The target is a bacterial flavodoxin.

Target sequence: MRKAIVYTSVHHGNTEKLVKRIAEECQVDLIDAIKQMNADLNDYDMIGFASGIYYSKFHQSILKFSEENLSADKKVFLICTYGGSANFKSIEQILNKKHASVVGKFGCKGYDTFGPFKLVGGIAKGHPDEEDMKNAVDFVKGLH

Starting binder sequence: QYSKEELIEKIMELYRENPDKLPSEEYKEPVEPVPGEPPSREEYLEIIENDLKFLSLEQLRIAYERLKAQV

Computed backbone of the complex, before any changes:
């Protein structure tokens, strides 16, 4: 089974840490959505989309990439890093239009200094941690 | 003295009265927040109010005092 993870990670590198750890321990290709705006995803049996939360949404590069590059009826999994709470709604709206089969969703805390969080030195400091990394790897290994 | 809800409202009053203290896009001038359309002031305030709900009472006290000192 060939898997890819299309990801974007800015600011603190929270999402990048997770997806690089997954790629070390699983057979997955990584696609940086900012650097590679287009790819033929039809070569993969399963596609992951991984992002932090920016203004209550997945990063726009992921939303645009999925809209422009994902064929209908694909198997998809989702990965989210967040300061406050996970939010998959933005990407799920696109996936529903494409009739994607969402086979799993994983989220974990990530260090966040946006807005008022900066006033207290950030929240979720130290996350993603080693346990988060192990859980992310196990999540991907458990996908069928 | 103040509950979490009271502290959140006091912080929100400071942001409403001091819009130059809303999150600086210069620190966040990363990728576009929304394609072709930045968040409005009202949208920023809503996002901040939601985010404040994730702070502890002690964190809210610290945030309030630090923001107050900046205005």

All structures and outcomes described here are computed predictions rather than experimental measurements.

## Trial 1: D51L

Binder residue D51, in helix 3, rests against target F117. Replacing it with leucine is expected to enhance affinity, and D51L is carried forward. L51 reaches target F114 and P116 as well as F117, and binder F54 also comes to touch F117. This nonpolar patch probably suits leucine better than a carboxylate, which is costly to remove from water.

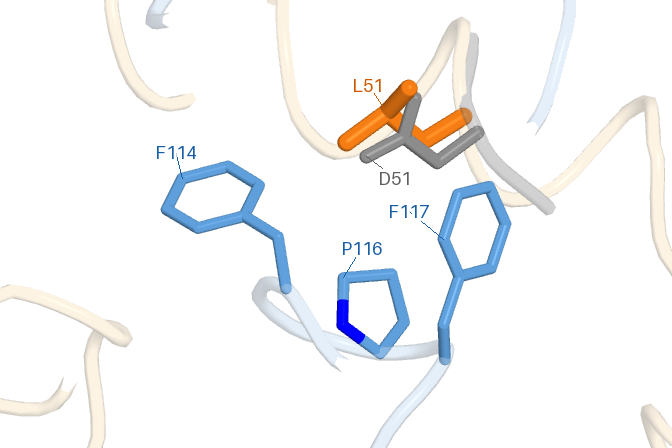
D51L beside target F114, P116 and F117, with the old side chain gray, the new one orange and target residues blue. These views use one predicted model apiece and draw its polar contacts as dashes; the text goes by what most predictions agree on, which may be fewer bonds.

## Trial 2: L55V+L67M

The binder's loop residue L55 contacts target F117, while L67 in helix 4 grazes target L119. The calculation strongly disfavors this pair relative to the best design so far. The binder can no longer be placed reliably. The shorter valine may fail to reach F117, but its effect cannot be separated from that of M67.

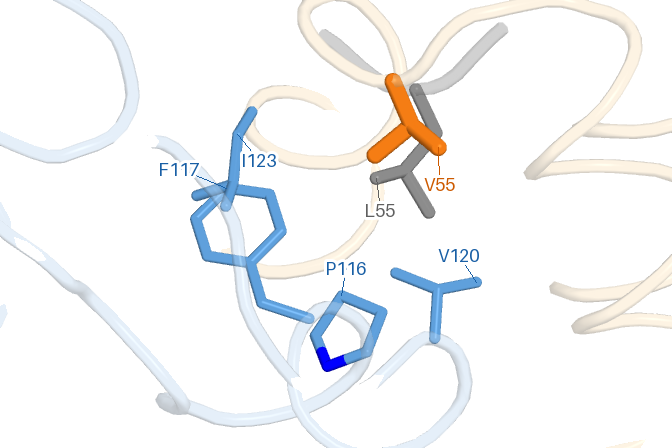
L55V with target P116, F117, V120 and I123.

## Trial 3: P23L+E32T+L55W+L67I

L55 and L67 change again, along with binder P23, which touches target G115, and E32, which has no stable contact. Together the substitutions are expected to hurt greatly. No dependable binding arrangement emerges. Tryptophan may be too bulky beside target F117, although any of the four could be responsible.

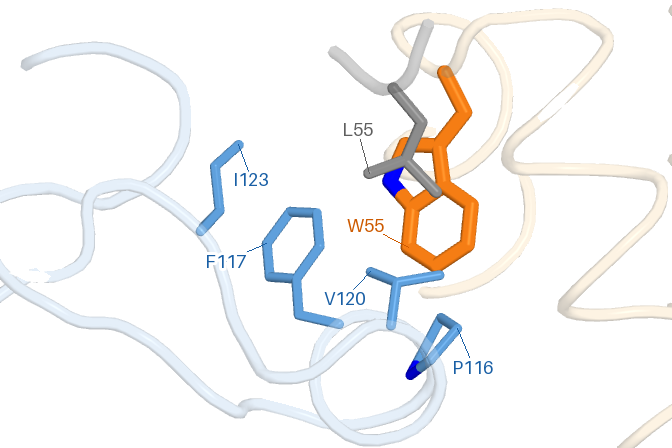
L55W with target P116, F117, V120 and I123.

## Trial 4: E29T+I47F

In the binder, E29 of helix 2 meets the target only marginally, and I47 of helix 3 lies against target Y55. The calculation favors this pair, which joins the best design so far. F47 touches both Y55 and F114 of the target, whereas T29 only brushes Y55. A ring bridging two aromatic residues is the likelier source of the gain, though neither substitution is tested alone.

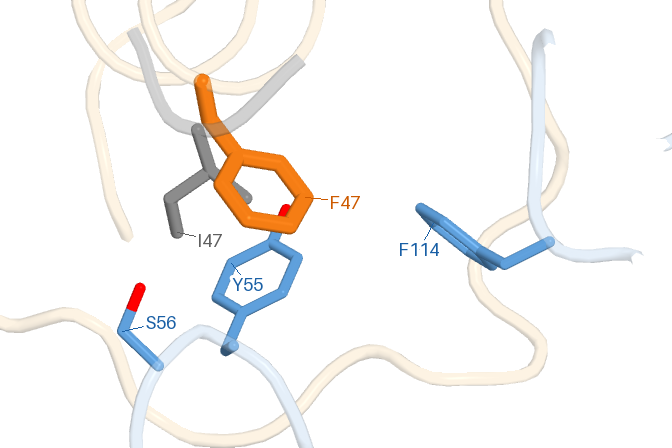
I47F with target Y55, S56 and F114.

## Trial 5: E26D+P30V+P33Y+V34A

These substitutions fall in binder helix 2 and the following loop. E26 grazes target H11, and the other three residues make no lasting contact. The set is expected to enhance affinity and is retained.

The binder shifts on the target. D26 contacts F114 and G115 and hydrogen-bonds to the G115 backbone, V30 meets Y55 and F114, and A34 touches Y55. Y33 settles against target V10, H11, Y54 and H59, and its backbone bonds to that of Q60. Binder T29 gains target H11 and binder P35 gains K57 and Q60, while binder Y27 loses F114. The broader interface plausibly explains the result, and removing two prolines may ease helix formation, but the credit belongs to the group.

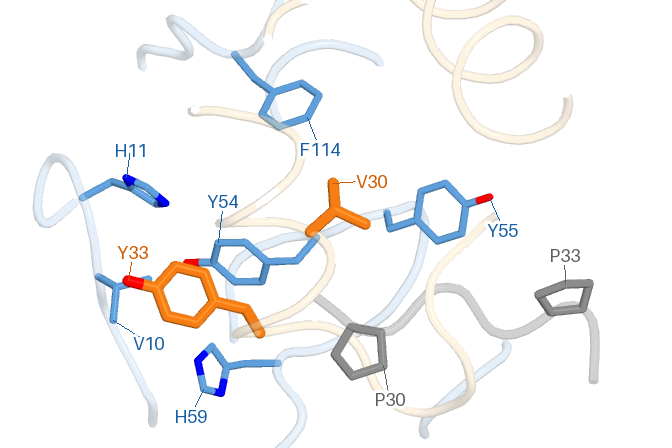
P33Y and P30V, with the old binder laid onto the new pose, beside target V10, H11, Y54, Y55, H59 and F114.

## Trial 6: P23S+T29E+N50R+S56T

Binder P23 contacts target G115 and T29 contacts target H11, while binder N50 and S56 have no consistent partners. This combination is expected to help, so it becomes the best design so far. The restored E29 hydrogen-bonds to H11 and lies against both H11 and F114. S23 and T56 make no stable contacts, and R50 only skims target S56. Glutamate, marginal here before the binder shifted, now has a polar partner, which may account for the gain, although its contribution is not isolated.

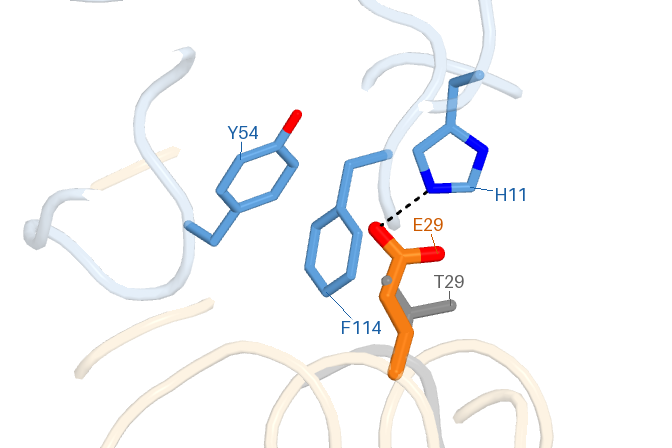
T29E with target H11, Y54 and F114.

## Trial 7: Q59K

Q59, in binder helix 4, sits against target V120. Lysine here is expected to reduce affinity. K59 keeps that contact and binder L67 gains target L119, but the bond from binder D26 to target G115 disappears. A charge beside a nonpolar side chain may be unwelcome, though the local contacts offer no clear explanation.

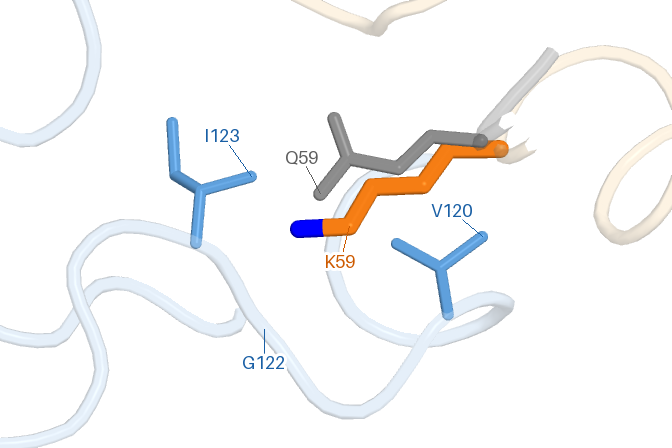
Q59K with target V120, G122 and I123.

## Trial 8: L51P

Binder L51 spans target F114, P116 and F117. Proline in its place is strongly disfavored by the calculation. P51 touches the same residues, but helix 2 rearranges its contacts: D26 and E29 lose their hydrogen bonds to target G115 and H11, despite new interactions that include a salt bridge from E29 to target K118. Proline lacks a backbone amide hydrogen and probably distorts helix 3, so nonpolar character alone seems insufficient here.

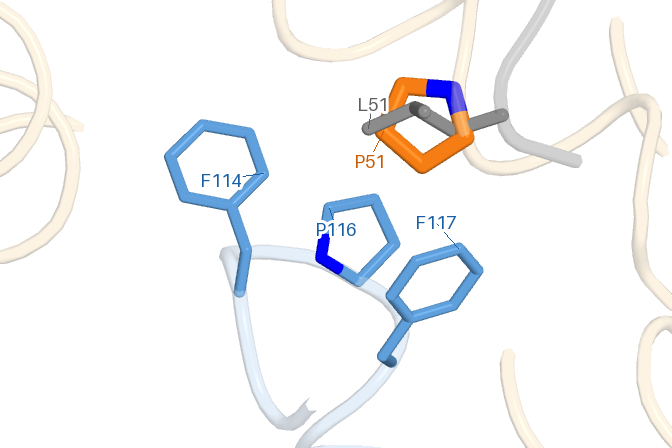
L51P with target F114, P116 and F117.

## Trial 9: F47D

Binder F47 bridges target Y55 and F114. A large reduction in affinity is expected with aspartate. D47 retains only Y55, and binder E32 loses a backbone hydrogen bond to target Q60, although binder R50 gains a bond to target S56. A short, charged side chain is probably a poor filler for the space between two aromatic rings.

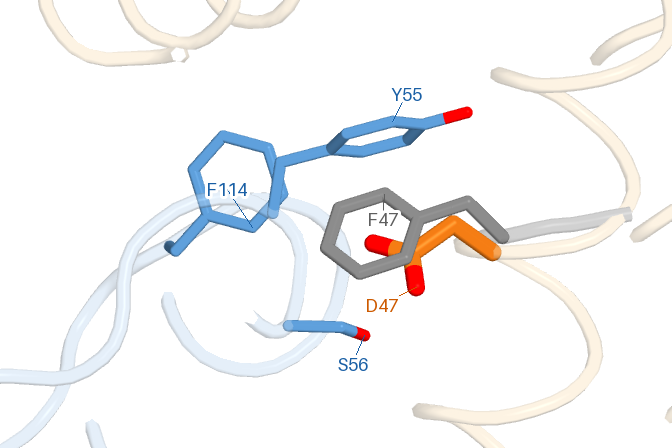
F47D with target Y55, S56 and F114.

## Trial 10: E32D+L55M+A63Q+L67Y

Binder E32 makes its backbone bond to target Q60, L55 touches F117, A63 touches L119, and L67 just reaches L119. Changing all four is expected to hurt considerably. D32 preserves the bond, M55 adds target P116 and V120, Q63 adds P116, and Y67 engages L119. However, binder D26, E29 and Y33 each lose an interaction. Larger side chains at one end of the interface may unseat helix 2 at the other.

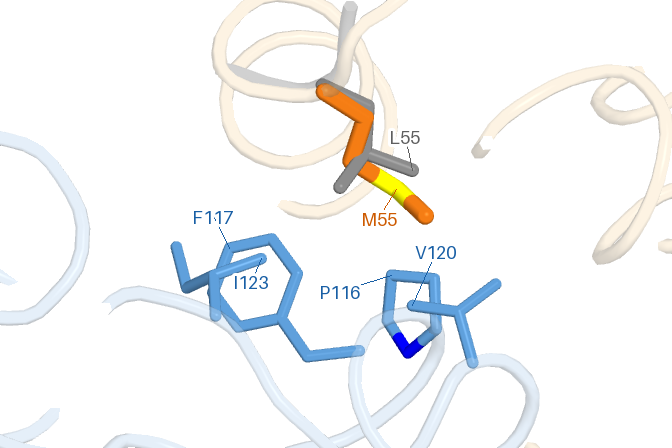
L55M with target P116, F117, V120 and I123.

## Trial 11: V30Y

V30, in binder helix 2, contacts target Y55 and F114. The calculation weighs heavily against tyrosine here. Y30 loses F114, and the bonds from binder D26 to target G115 and from binder E32 and Y33 to target Q60 all vanish. The ring is probably too large for a space that valine fits.

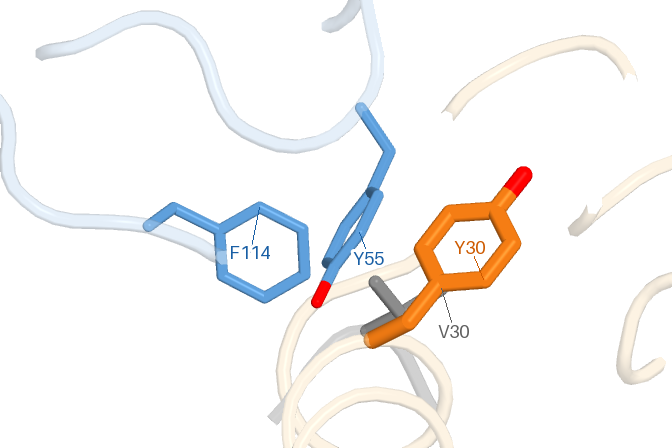
V30Y with target Y55 and F114.

## Trial 12: Y15F+Y44R+F47R+A63L

Binder Y15 grazes target P116 and L119, and Y44 grazes F114, while F47 rests on Y55 and F114 and A63 on L119. These substitutions are expected to reduce affinity sharply. The model finds no trustworthy placement for the binder. Replacing two aromatic residues with arginines near F114 is a plausible cause, but the other changes may contribute.

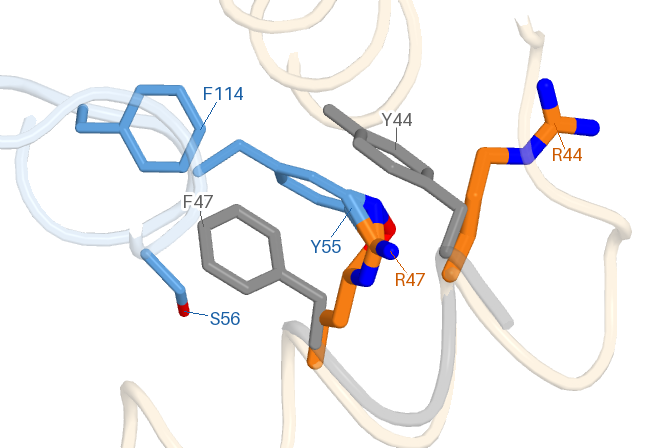
F47R and Y44R with target Y55, S56 and F114.

## Trial 13: A34L+F47V

Both A34 and F47 of the binder touch target Y55, and F47 also reaches F114. The pair is strongly disfavored by the calculation. L34 and V47 keep Y55, but position 47 loses F114, and helix 2 loses its bonds to target G115 and Q60. Valine seems too short to bridge the rings, and leucine may also crowd the loop.

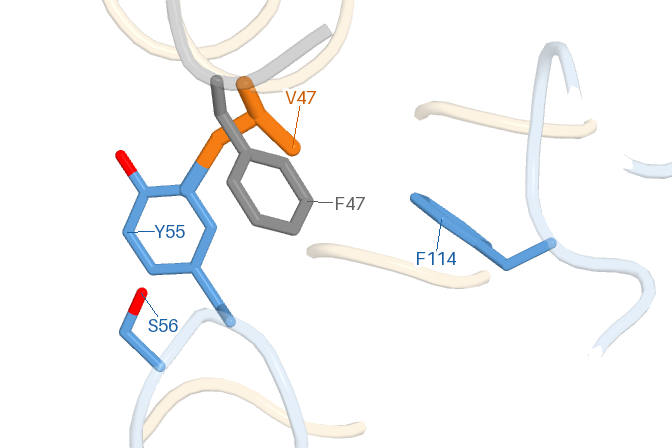
F47V with target Y55, S56 and F114.

## Trial 14: P39I+A63M

The binder's loop residue P39 lies against target Y55, and A63 against target L119. Substituting both is expected to hurt substantially. I39 retains Y55 and M63 adds P116, but binder D26 loses F114 and its bond to G115, and E29 no longer rests against H11. Either a more flexible loop or extra bulk at position 63 could disturb the fit.

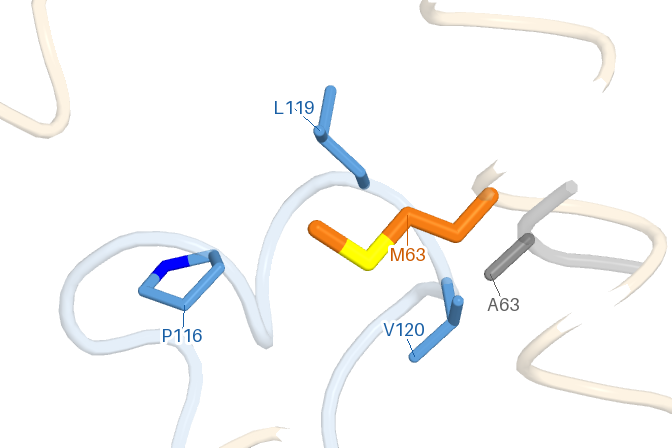
A63M with target P116, L119 and V120.

## Trial 15: E29M+L52F

Binder E29 hydrogen-bonds to target H11 and touches F114, while L52 in helix 3 contacts P116. The calculation disfavors this pair. F52 adds target L119, but M29 keeps only F114, and the bonds from binder D26 and E32 are lost. Methionine cannot replace glutamate's hydrogen bond, which may matter, although F52 could share the blame.

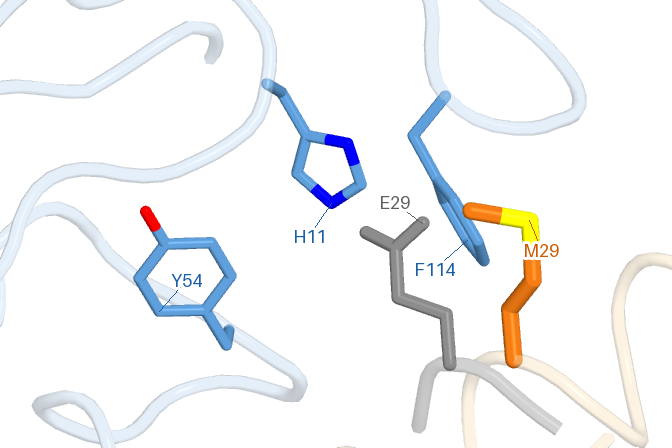
E29M with target H11, Y54 and F114.

## Trial 16: E32H+Y33S+Q59W+A63M

Binder E32 and Y33 bond to target Q60 through their backbones, and Y33 also touches target V10, H11, Y54 and H59. Binder Q59 and A63 meet V120 and L119, respectively. Affinity is expected to fall markedly with these substitutions. Both backbone bonds survive, but S33 retains only Y54 among its other partners. W59 keeps V120 and M63 adds P116, while binder I62 and R66 lose nonpolar contacts with V120 and L119. Losing the ring and crowding helix 4 may both contribute.

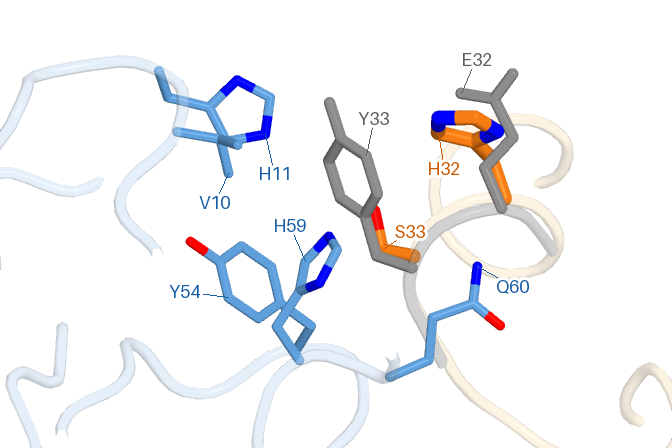
Y33S and E32H with target V10, H11, Y54, H59 and Q60.

## Trial 17: Y33F+A34W+E43K+F47Y

Binder Y33 occupies the site around target H11, A34 and F47 contact Y55, F47 also meets F114, and E43 brushes Y55. This set is heavily disfavored by the calculation. Y47 keeps both partners and adds a bond to the Y55 backbone, W34 stays on Y55, and K43 has no stable contact. F33 loses target H59 and the Q60 bond, and binder D26 and E29 also lose interactions. Tryptophan's bulk or the missing hydroxyl at position 33 may unsettle helix 2, but neither is isolated.

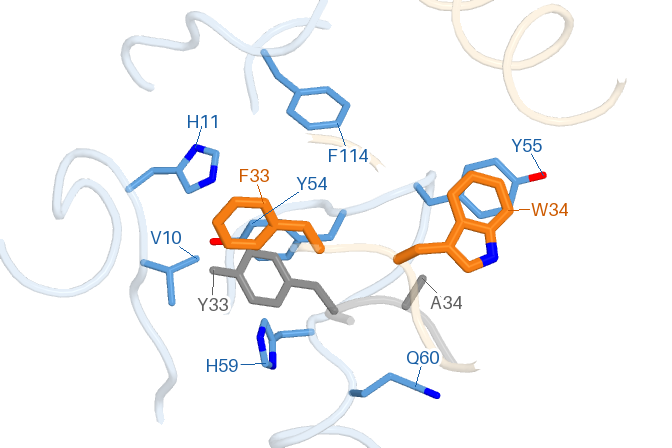
Y33F and A34W with target V10, H11, Y54, Y55, H59, Q60 and F114.

## What the predictions favor

The best design overall comes from trial 6. It is strongly favored over the starting binder, and its interface is modelled with confidence. It carries P23S+E26D+P30V+P33Y+V34A+I47F+N50R+D51L+S56T.

Final binder sequence: QYSKEELIEKIMELYRENPDKLSSEDYKEVVEYAPGEPPSREEYLEFIERLLKFLTLEQLRIAYERLKAQV

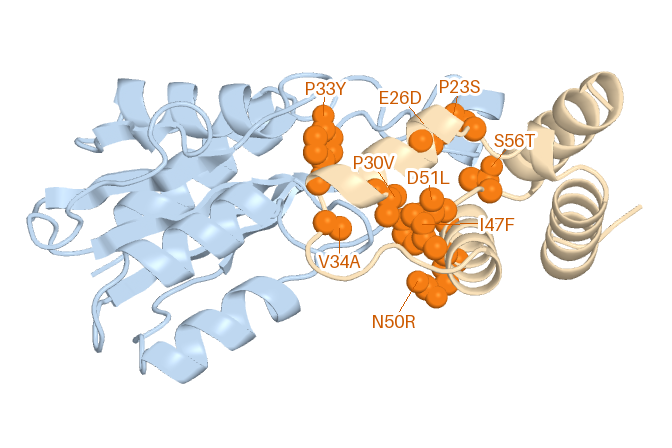
The final complex, with the target pale blue, the binder pale orange and side chains that differ from the start as orange spheres.

The predictions favor a nonpolar core around target Y55, F114, P116 and F117. Single substitutions support a helix-compatible leucine at binder position 51, phenylalanine over aspartate at 47, and a compact valine over tyrosine at 30. Binder I48, L52, F54 and L55 extend this core, while Q59, I62, A63 and R66 cover target L119 and V120.

Helix 2 supplies a second set of anchors, supported mainly by grouped substitutions. Y33 places a ring against target V10, H11, Y54 and H59, and the backbone at positions 32 and 33 bonds to Q60. Acidic residues suit the margin, where E29 bonds to target H11, and D26 bonds to G115 and forms a salt bridge with K118.

The calculation argues against charge at binder position 47, proline at 51, a large ring at 30 and lysine at 59. Every combination that enlarges A34 or A63 or replaces L55 is also disfavored, although individual responsibility is unresolved. Added contacts are not expected to help when they come at the expense of the helix 2 anchors.